The target was a MarR family transcriptional regulator from Natrialbaceae, possibly a single domain of it: MGTALVTMSSQKQRSEPRIEPIPDELDSAQAKLVYLCLEATGGATADDLGDLLAMKQLSILSLLNTLSSEDLIERRGEEYVVAN

The starting binder was an antibody Fv: VH: EVQLQESGPSLVKPSQTLSLTCSVTGDSVSSGSWSWIRKFPGNKLEYMGYISYDGSTDYHPSLKSRISITRDTSKNQYYLQLNSVTTEDTATYYCASGNLRVWGAGTTVTVSS VL: DIVLTQSPATLSVTPGDSVSLSCRASQSLGLALHWYQQKSHESPRLLIKYISLLHSGIPSRFSGSGSGTDFTLSINSVETEDFGMYFCQQSRNQPYTFGGGTKLEIK

A model of the two together, with the target as the first chain:
């Protein structure tokens, strides 16, 4: 299987929330869930993501580190937001 | 625990510049994002803008031509400057964290001759 | 700008009553809707984040619900310390905006 290419169109602001196509470089379902949650919230803390997704903090932080290392999200104070 | 405190004049004359200071304790100004909010008579809240941890700013479009938010990391403070004020700028001004979870006590500014 | 419309403007109740406060948005917010309380001479206090997530330290008698453009803050069995102003706030788009508020007052 080849590496999937990321196509990001999340720059658009819309009158209703919309989930942009999930980046292909995200290999785990949990990473995709965190990314989608960040799109839907417009940004959230790691604690809030854990509560919203019913996931343990260690898992959230690991997934956030992965997403951040791929430049898919960025930190804004205590919150994480989708990058661009 | 983060604490925020506003300071500045309580009375400003029309056409002058309103300048307020927010002093931050319990966190570094350079590591967070910081906002200004105001509450008009009649209880309407307006988000005025923020300064991000990297120093970039974003302002309410209606204020963009006359607002400036800056910071001084050595004093651990950030600032609001609002030019060319009118009586419609009379409000209670709050500083707050970027996620609006920590707020200062607020300072009431009256714009009057 | 996203407009948030709160109703009613004033709600008069007796302690022990259960109440619901409405917030309607001019466009869909996803999860980016939050609720604040402001008592006289105090700063706003976060109650509910992301529609339904109770902020740390907030009593469980507060709850939030809704989706899309219609949101509700509920207080089960109002206590005397609950009287004051309630604001919804959106963080979906800059600039962030607040609703006009609902005043909860003693009947």
């Amino acid at each position: 299987m080849g590496t999937a290419l990321v196509t990001m169109s999340s720059q658009k602001q819309r009158s209703e929330p919309r989930i942009e196509p999930i980046p292909d470089e995200l290999d785990s379902a949990q990473a995709k869930l965190v990314y989608l949650c960040l799109e839907a919230t417009g940004g959230a803390t790691a604690d809030d993501l854990g509560d919203l997704l019913a996931m343990k903090q260690l898992s959230i932080l690991s997934l956030l580190n992965t997403l951040s290392s791929e430049d898919l999200i960025e930190r804004r104070g205590e919150e994480y937001v989708v990058a661009n | 625990e983060v604490q925020l405190q506003e300071s500045g004049p309580s009375l400003v004359k029309p056409s002058q510049t309103l300048s307020l200071t927010c002093s931050v304790t319990g966190d570094s100004v350079s590591s967070g994002s910081w906002s200004w909010i105001r509450k008009f008579p009649g209880n309407k809240l307006e988000y005025m803008g923020y300064i991000s941890y990297d120093g970039s700013t974003d302002y309410h479009p209606s204020l963009k031509s006359r607002i400036s938010i800056t910071r001084d990391t050595s004093k651990n403070q950030y600032y609001l400057q609002l030019n060319s004020v009118t009586t419609e700028d009379t409000a209670t001004y709050y500083c707050a964290s970027g996620n609006l979870r920590v707020w200062g006590a607020g300072t009431t500014v009256t714009v009057s001759s | 700008d996203i407009v948030l419309t709160q109703s009613p403007a004033t709600l008069s109740v007796t302690p022990g009553d259960s109440v619901s406060l409405s917030c309607r948005a001019s466009q869909s917010l996803g999860l980016a809707l939050h609720w604040y309380q402001q008592k006289s001479h105090e700063s706003p206090r976060l109650l509910i984040k992301y529609i339904s997530l109770l902020h740390s330290g907030i009593p469980s008698r507060f709850s939030g619900s809704g989706s899309g453009t219609d949101f509700t803050l509920s207080i089960n069995s109002v206590e005397t310390e609950d009287f004051g102003m309630y604001f919804c706030q959106q963080s979906r788009n800059q600039p962030y905006t607040f609703g006009g508020g609902t005043k909860l007052e003693i009947k």

Numbering runs sequentially along each chain; antibody residues are labelled heavy or light, and unlabelled ones belong to the target. The site comprised helical residues E39 to T41, D48, D51 and L52, the G42 to T45 loop, and a strand-and-turn segment, R76 to E79.

Initially, light L31 lay against A40 and T41, with a backbone-to-backbone hydrogen bond to A40. Light Y50 covered T41, A44, D48 and L52 and hydrogen-bonded to the G43 backbone, while light L53 rested on D51 and L52. Heavy R101 and light K49 formed salt bridges with D48. All structures and effects described here were computed, not measured.

## Step 1: heavy S33Y, light R92K

Introducing heavy S33Y and light R92K raised predicted binding. In CDR-H1, the serine had only grazed G77, whereas the tyrosine packed against R76; light 92 lost its faint contact with E39. The ring plausibly helped, but the mutations came together and the pose shifted. This variant became the current lead.

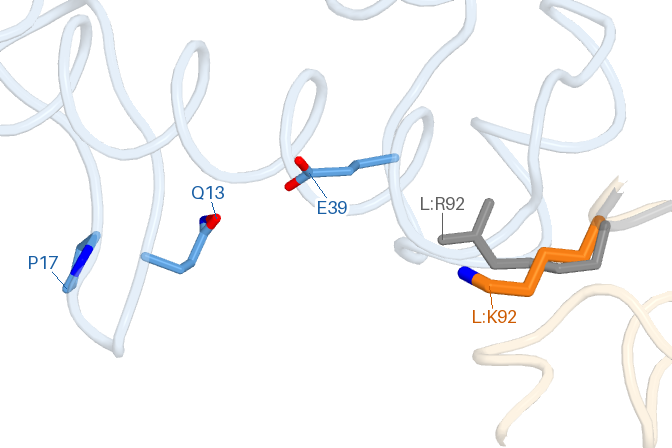
Light R92K near Q13, P17 and E39, with the old side chain gray, the new one orange and target residues blue. The close-ups each come from a single predicted structure, whose polar contacts are dashed; some don't hold up in repeat predictions, and the text doesn't count them.

## Step 2: light L29I

In the light L29I variant, predicted recognition was about equal to the current lead's. Either isomer merely brushed A40 from CDR-L1. Light K92 gained a hydrogen bond to the E39 backbone, without evident benefit, and the leucine stayed.

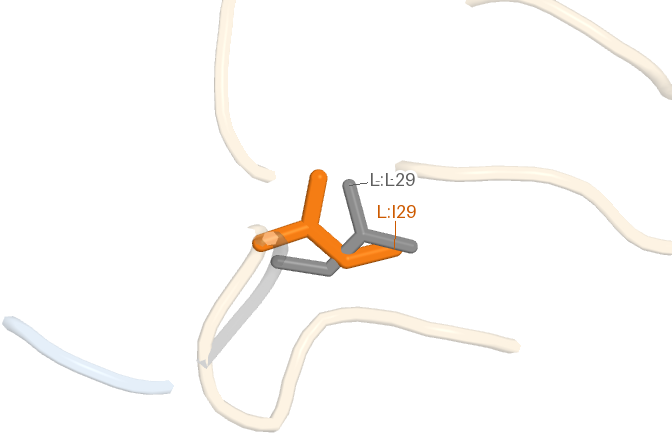
Light L29I, with no target residue close enough to draw.

## Step 3: heavy Y33E, light A32W

The complex bearing heavy Y33E and light A32W was predicted to be far looser, and could not be modelled reliably. Glutamate removed the ring from R76, while tryptophan may have overfilled the space beside A40 and T41. Neither was kept.

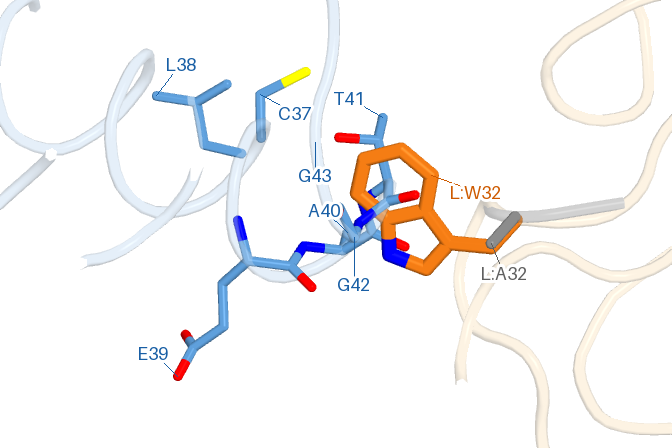
Light A32W overlaid on the earlier pose, beside C37 through G43.

## Step 4: light A32G, light L53F

What light A32G and L53F produced was weaker predicted binding. Glycine, like alanine, hardly touched A40 and T41. In CDR-L2, phenylalanine kept the leucine's contacts with D51 and L52 and reached M1. Contacts also appeared elsewhere, so the loss had no obvious explanation. Both were dropped.

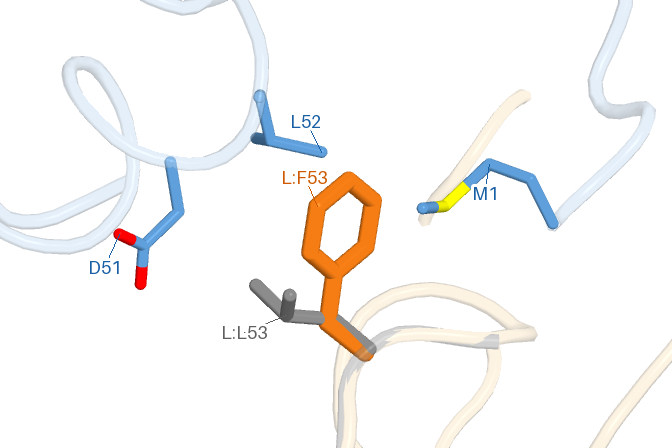
Light L53F in the new pose, with M1, D51 and L52.

## Step 5: heavy G32A

Introducing heavy G32A left predicted binding essentially intact. Alanine skimmed G77 just as glycine had, its methyl apparently too short to matter. The current lead stood.

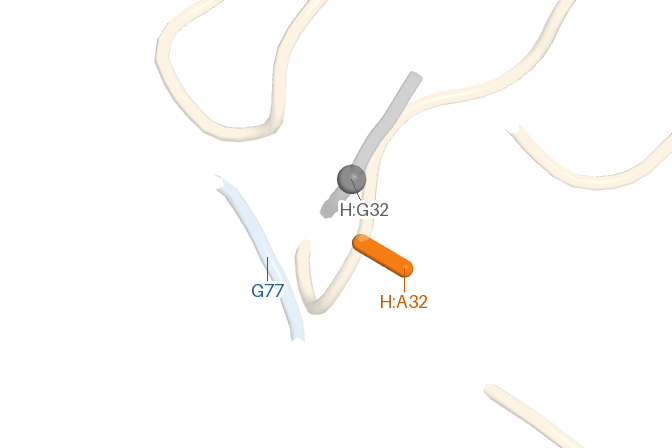
Heavy G32A beside G77.

## Step 6: light A32T

With light A32T, modelled recognition was poorer than in the current lead. Threonine packed against T41, which alanine had only brushed, but the pose moved. Its branched side chain may not have fitted without displacing the antibody, and alanine was retained.

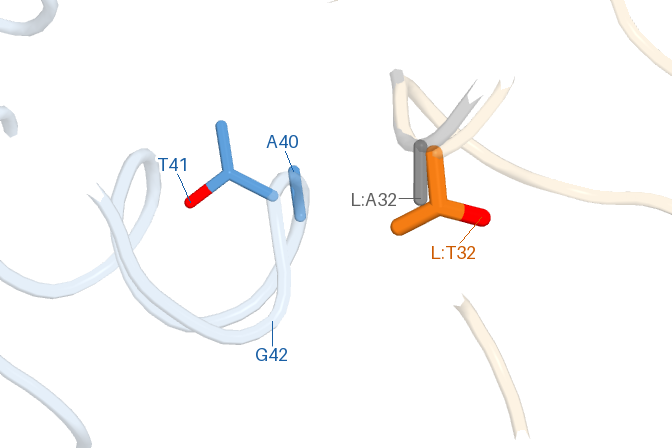
Light A32T in the new pose, with A40, T41 and G42.

## Step 7: light Y50L, light L53W

The complex carrying light Y50L and L53W was expected to be much looser, and no dependable pose emerged. Leucine could not supply the tyrosine's broad ring or its hydrogen bond to G43, and tryptophan may have crowded D51 and L52. The pair was discarded.

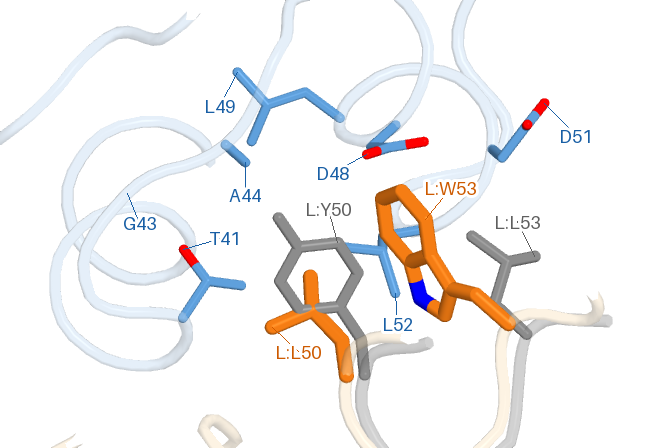
Light Y50L and L53W overlaid on the earlier pose, near T41, G43, D48, D51 and L52.

## Step 8: heavy G32N, light S91R

Heavy G32N with light S91R produced tighter computed binding. Asparagine packed against G77, which glycine had scarcely reached. In CDR-L3, arginine extended the serine's light touch on T41 to G42 and E79, where its charge may have suited the acidic surface. Either could have helped, and both entered the current lead.

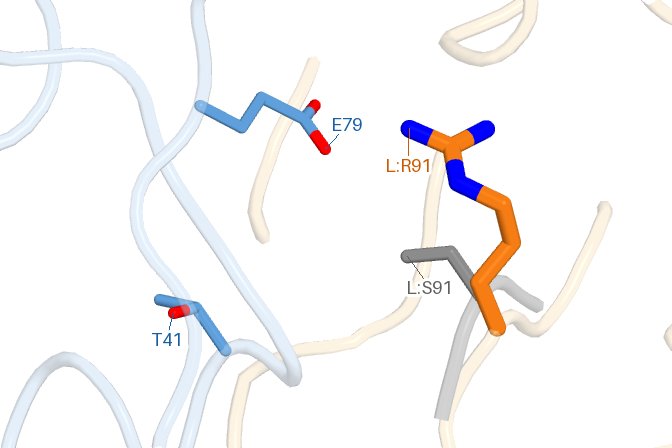
Light S91R with T41 and E79.

## Step 9: heavy R101Q

Introducing heavy R101Q made little difference to predicted binding. This CDR-H3 position lost its salt bridge to D48, and heavy D27 came near the like-charged E78. The bridge seemed dispensable, perhaps because light K49 also paired with D48. Arginine remained.

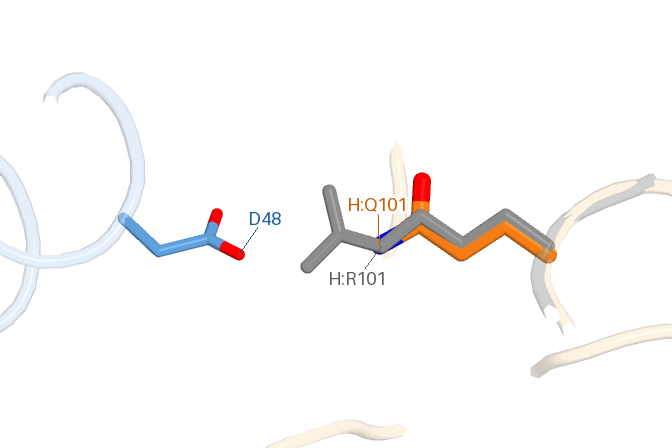
Heavy R101Q in the new pose, beside D48.

## Step 10: heavy N32R, light L31D

In the variant with heavy N32R and light L31D, predicted recognition was far poorer, with no trustworthy pose. Arginine added bulk at G77, and aspartate put a charge where leucine had covered A40 and T41, probably a costly exchange on an acidic target. Their effects could not be separated, and neither survived.

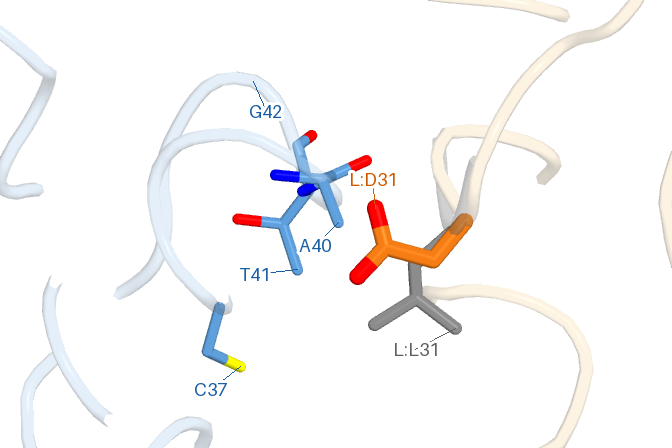
Light L31D overlaid on the earlier pose, with C37, A40, T41 and G42.

## Step 11: light Y50N

The light Y50N complex was modelled as much looser. Asparagine still met T41 and L52 but lost the packing on A44 and D48 and the hydrogen bond to G43. The tyrosine stayed; its ring and hydroxyl apparently spanned this surface as a shorter side chain could not.

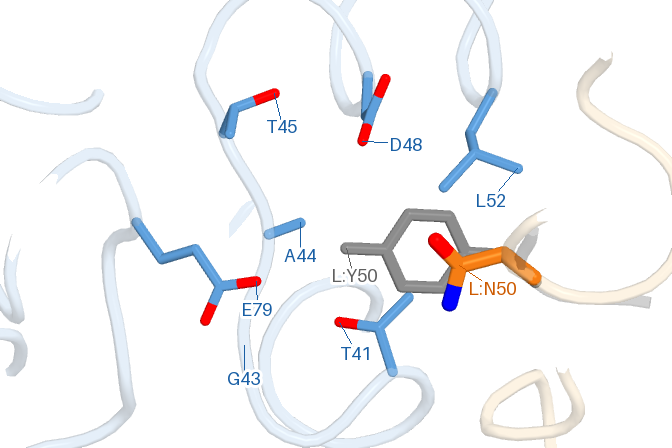
Light Y50N among T41, G43, A44, D48 and L52.

## Step 12: heavy N99S, light L31I

What heavy N99S and light L31I produced was far weaker predicted binding. Serine lost the asparagine's hydrogen bond from CDR-H3 to E78. Isoleucine preserved the leucine's contacts and added L52, although light L53 came off D48. The missing hydrogen bond was the more visible suspect, but neither mutation was tested alone. Both were rejected.

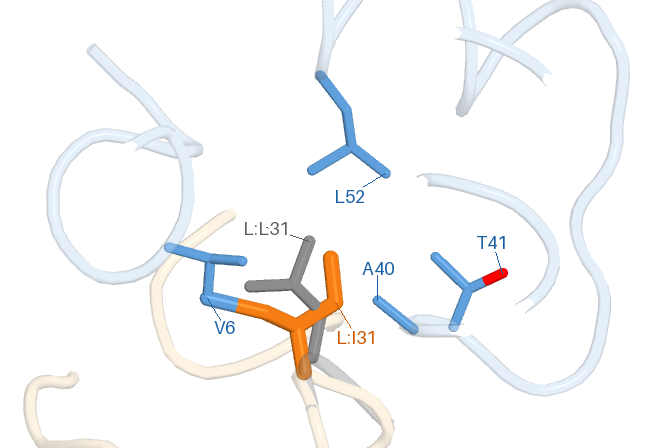
Light L31I in the new pose, with V6, A40, T41 and L52.

## Step 13: heavy R101F

Introducing heavy R101F left expected binding about the same. Phenylalanine only grazed D48, so the salt bridge again disappeared at little cost. The current lead was unchanged.

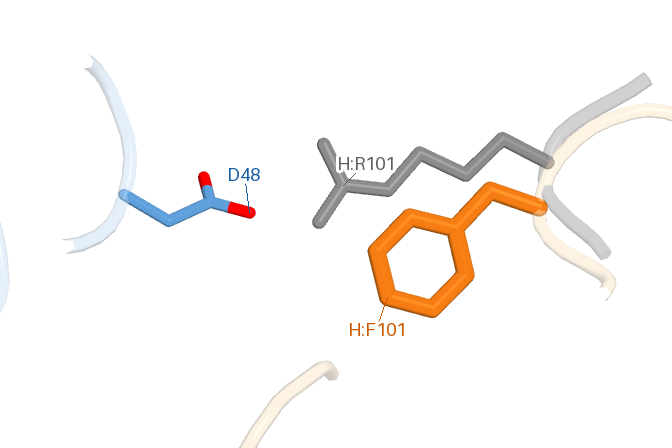
Heavy R101F in the new pose, beside D48.

## Step 14: heavy Y33D

In the heavy Y33D variant, computed recognition fell below the current lead's. Tyrosine had packed on R76 and hydrogen-bonded to both R76 and E79. Aspartate kept the packing and formed a salt bridge with R76, but lost E79. Engaging both partners seemed worth more than matching one charge, and tyrosine stayed.

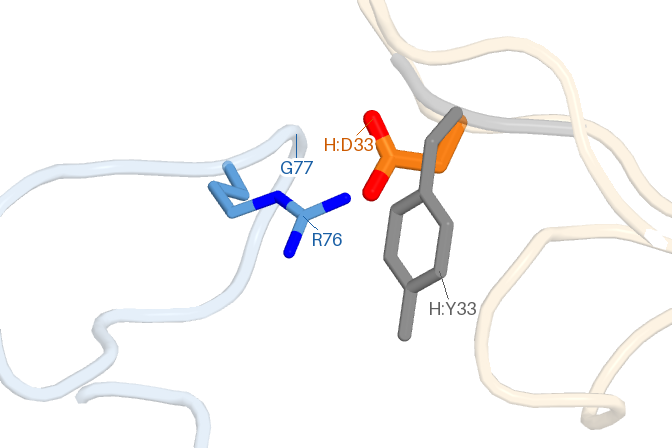
Heavy Y33D in the new pose, with R76 and G77.

## Step 15: light L29I, light R91H

The complex bearing light L29I and R91H was predicted to be tighter. Histidine lightly touched T41, G42 and R76, trading away the arginine's contact with E79. Isoleucine still only brushed A40; light K92 again bonded to the E39 backbone, and light L53 left D48. Since L29I alone had been neutral earlier, histidine was the likelier contributor, perhaps by removing positive charge near R76. Both were carried forward.

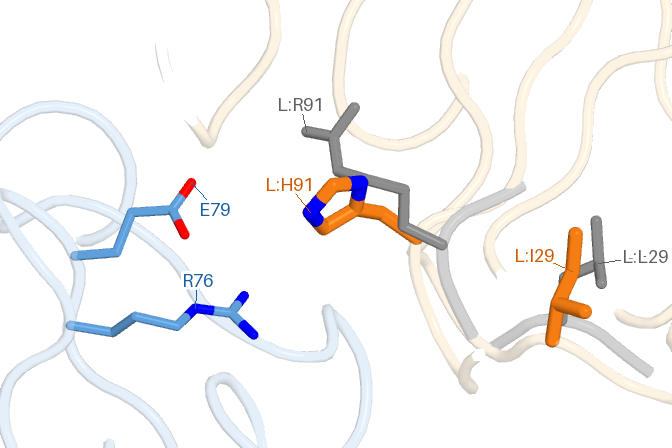
Light R91H and L29I, with R76 and E79.

## Step 16: light Y96D

Light Y96D produced weaker modelled binding. The CDR-L3 tyrosine had hydrogen-bonded to R76, whereas aspartate made no lasting target contact. Despite its complementary charge it was presumably too short, and it was not adopted.

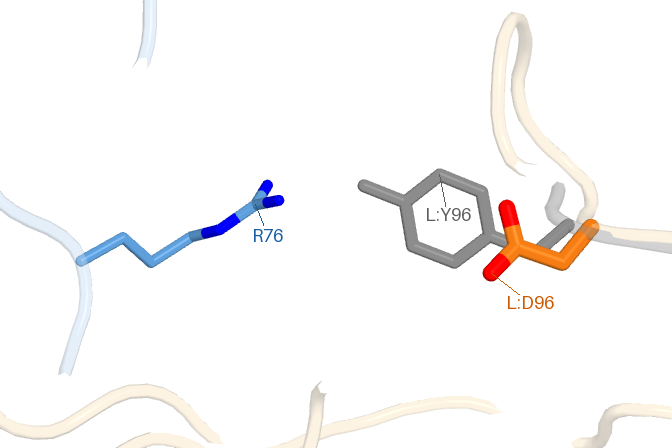
Light Y96D near R76.

## Step 17: heavy Y33S, light I29L

Introducing heavy Y33S and light I29L, both reversions, lowered predicted binding. Serine just skimmed R76 and G77, giving up the tyrosine's packing and hydrogen bonds with R76 and E79. Light 29 remained marginal, so the lost ring probably dominated, despite new contacts to R75 and D48 elsewhere. The current lead held.

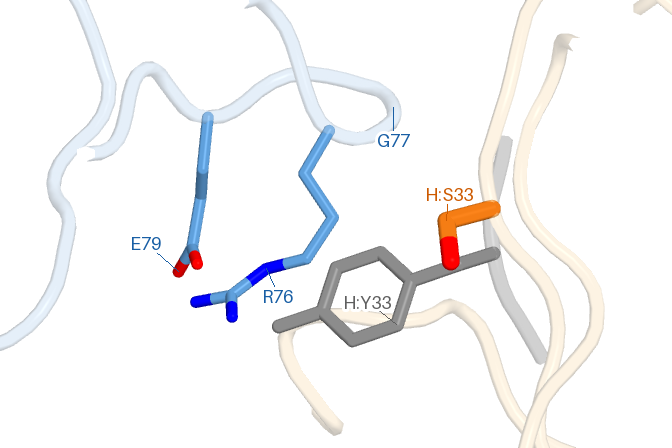
Heavy Y33S with R76, G77 and E79.

## Step 18: heavy Y53S

In the heavy Y53S variant, predicted recognition improved. This CDR-H2 tyrosine had only grazed R75 to G77, and serine touched just G77, faintly. However, heavy N32 gained a hydrogen bond to the E78 backbone and heavy Y50 packed on R76. Removing the ring may have let its neighbors settle closer, and the mutation was kept.

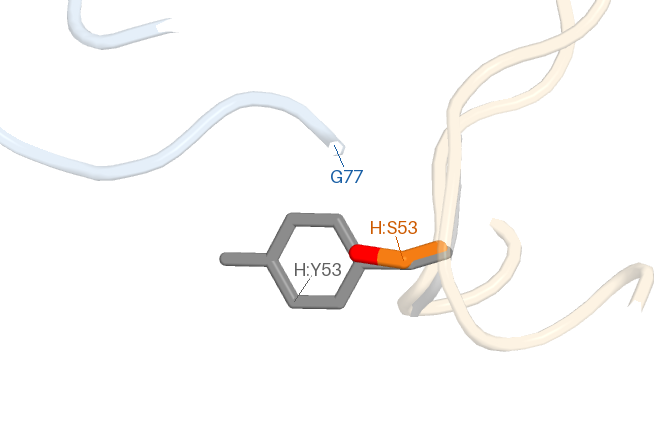
Heavy Y53S in the new pose, beside G77.

## The design and its target

The best design carried heavy G32N, S33Y and Y53S with light L29I, S91H and R92K. It had a confidently modelled interface and was predicted to bind far better than the starting antibody: VH: EVQLQESGPSLVKPSQTLSLTCSVTGDSVSSNYWSWIRKFPGNKLEYMGYISSDGSTDYHPSLKSRISITRDTSKNQYYLQLNSVTTEDTATYYCASGNLRVWGAGTTVTVSS VL: DIVLTQSPATLSVTPGDSVSLSCRASQSIGLALHWYQQKSHESPRLLIKYISLLHSGIPSRFSGSGSGTDFTLSINSVETEDFGMYFCQQHKNQPYTFGGGTKLEIK

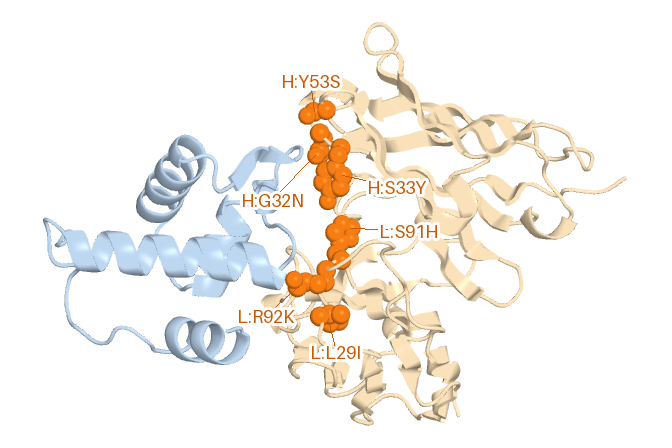
The final complex, with the target pale blue, the antibody pale orange and side chains differing from the start as orange spheres.

On the helical patch, the predictions favored tyrosine at light 50, spanning T41 to L52, and a small alanine at light 32. Leucines at light 31 and 53 flanked them, though their replacements were tested only in pairs. Light K49 paired with D48, while heavy 101 needed no charge.

At R76 to E79, the predictions favored neutral hydrogen-bonding side chains: tyrosines at heavy 33 and light 96 reaching R76, and asparagines at heavy 32 and 99 engaging E78. Serine suited heavy 53, and histidine probably suited light 91. They argued against shortening light Y50, enlarging light 32, or exchanging the tyrosines at R76 for aspartates, however attractive the charge pairing looked.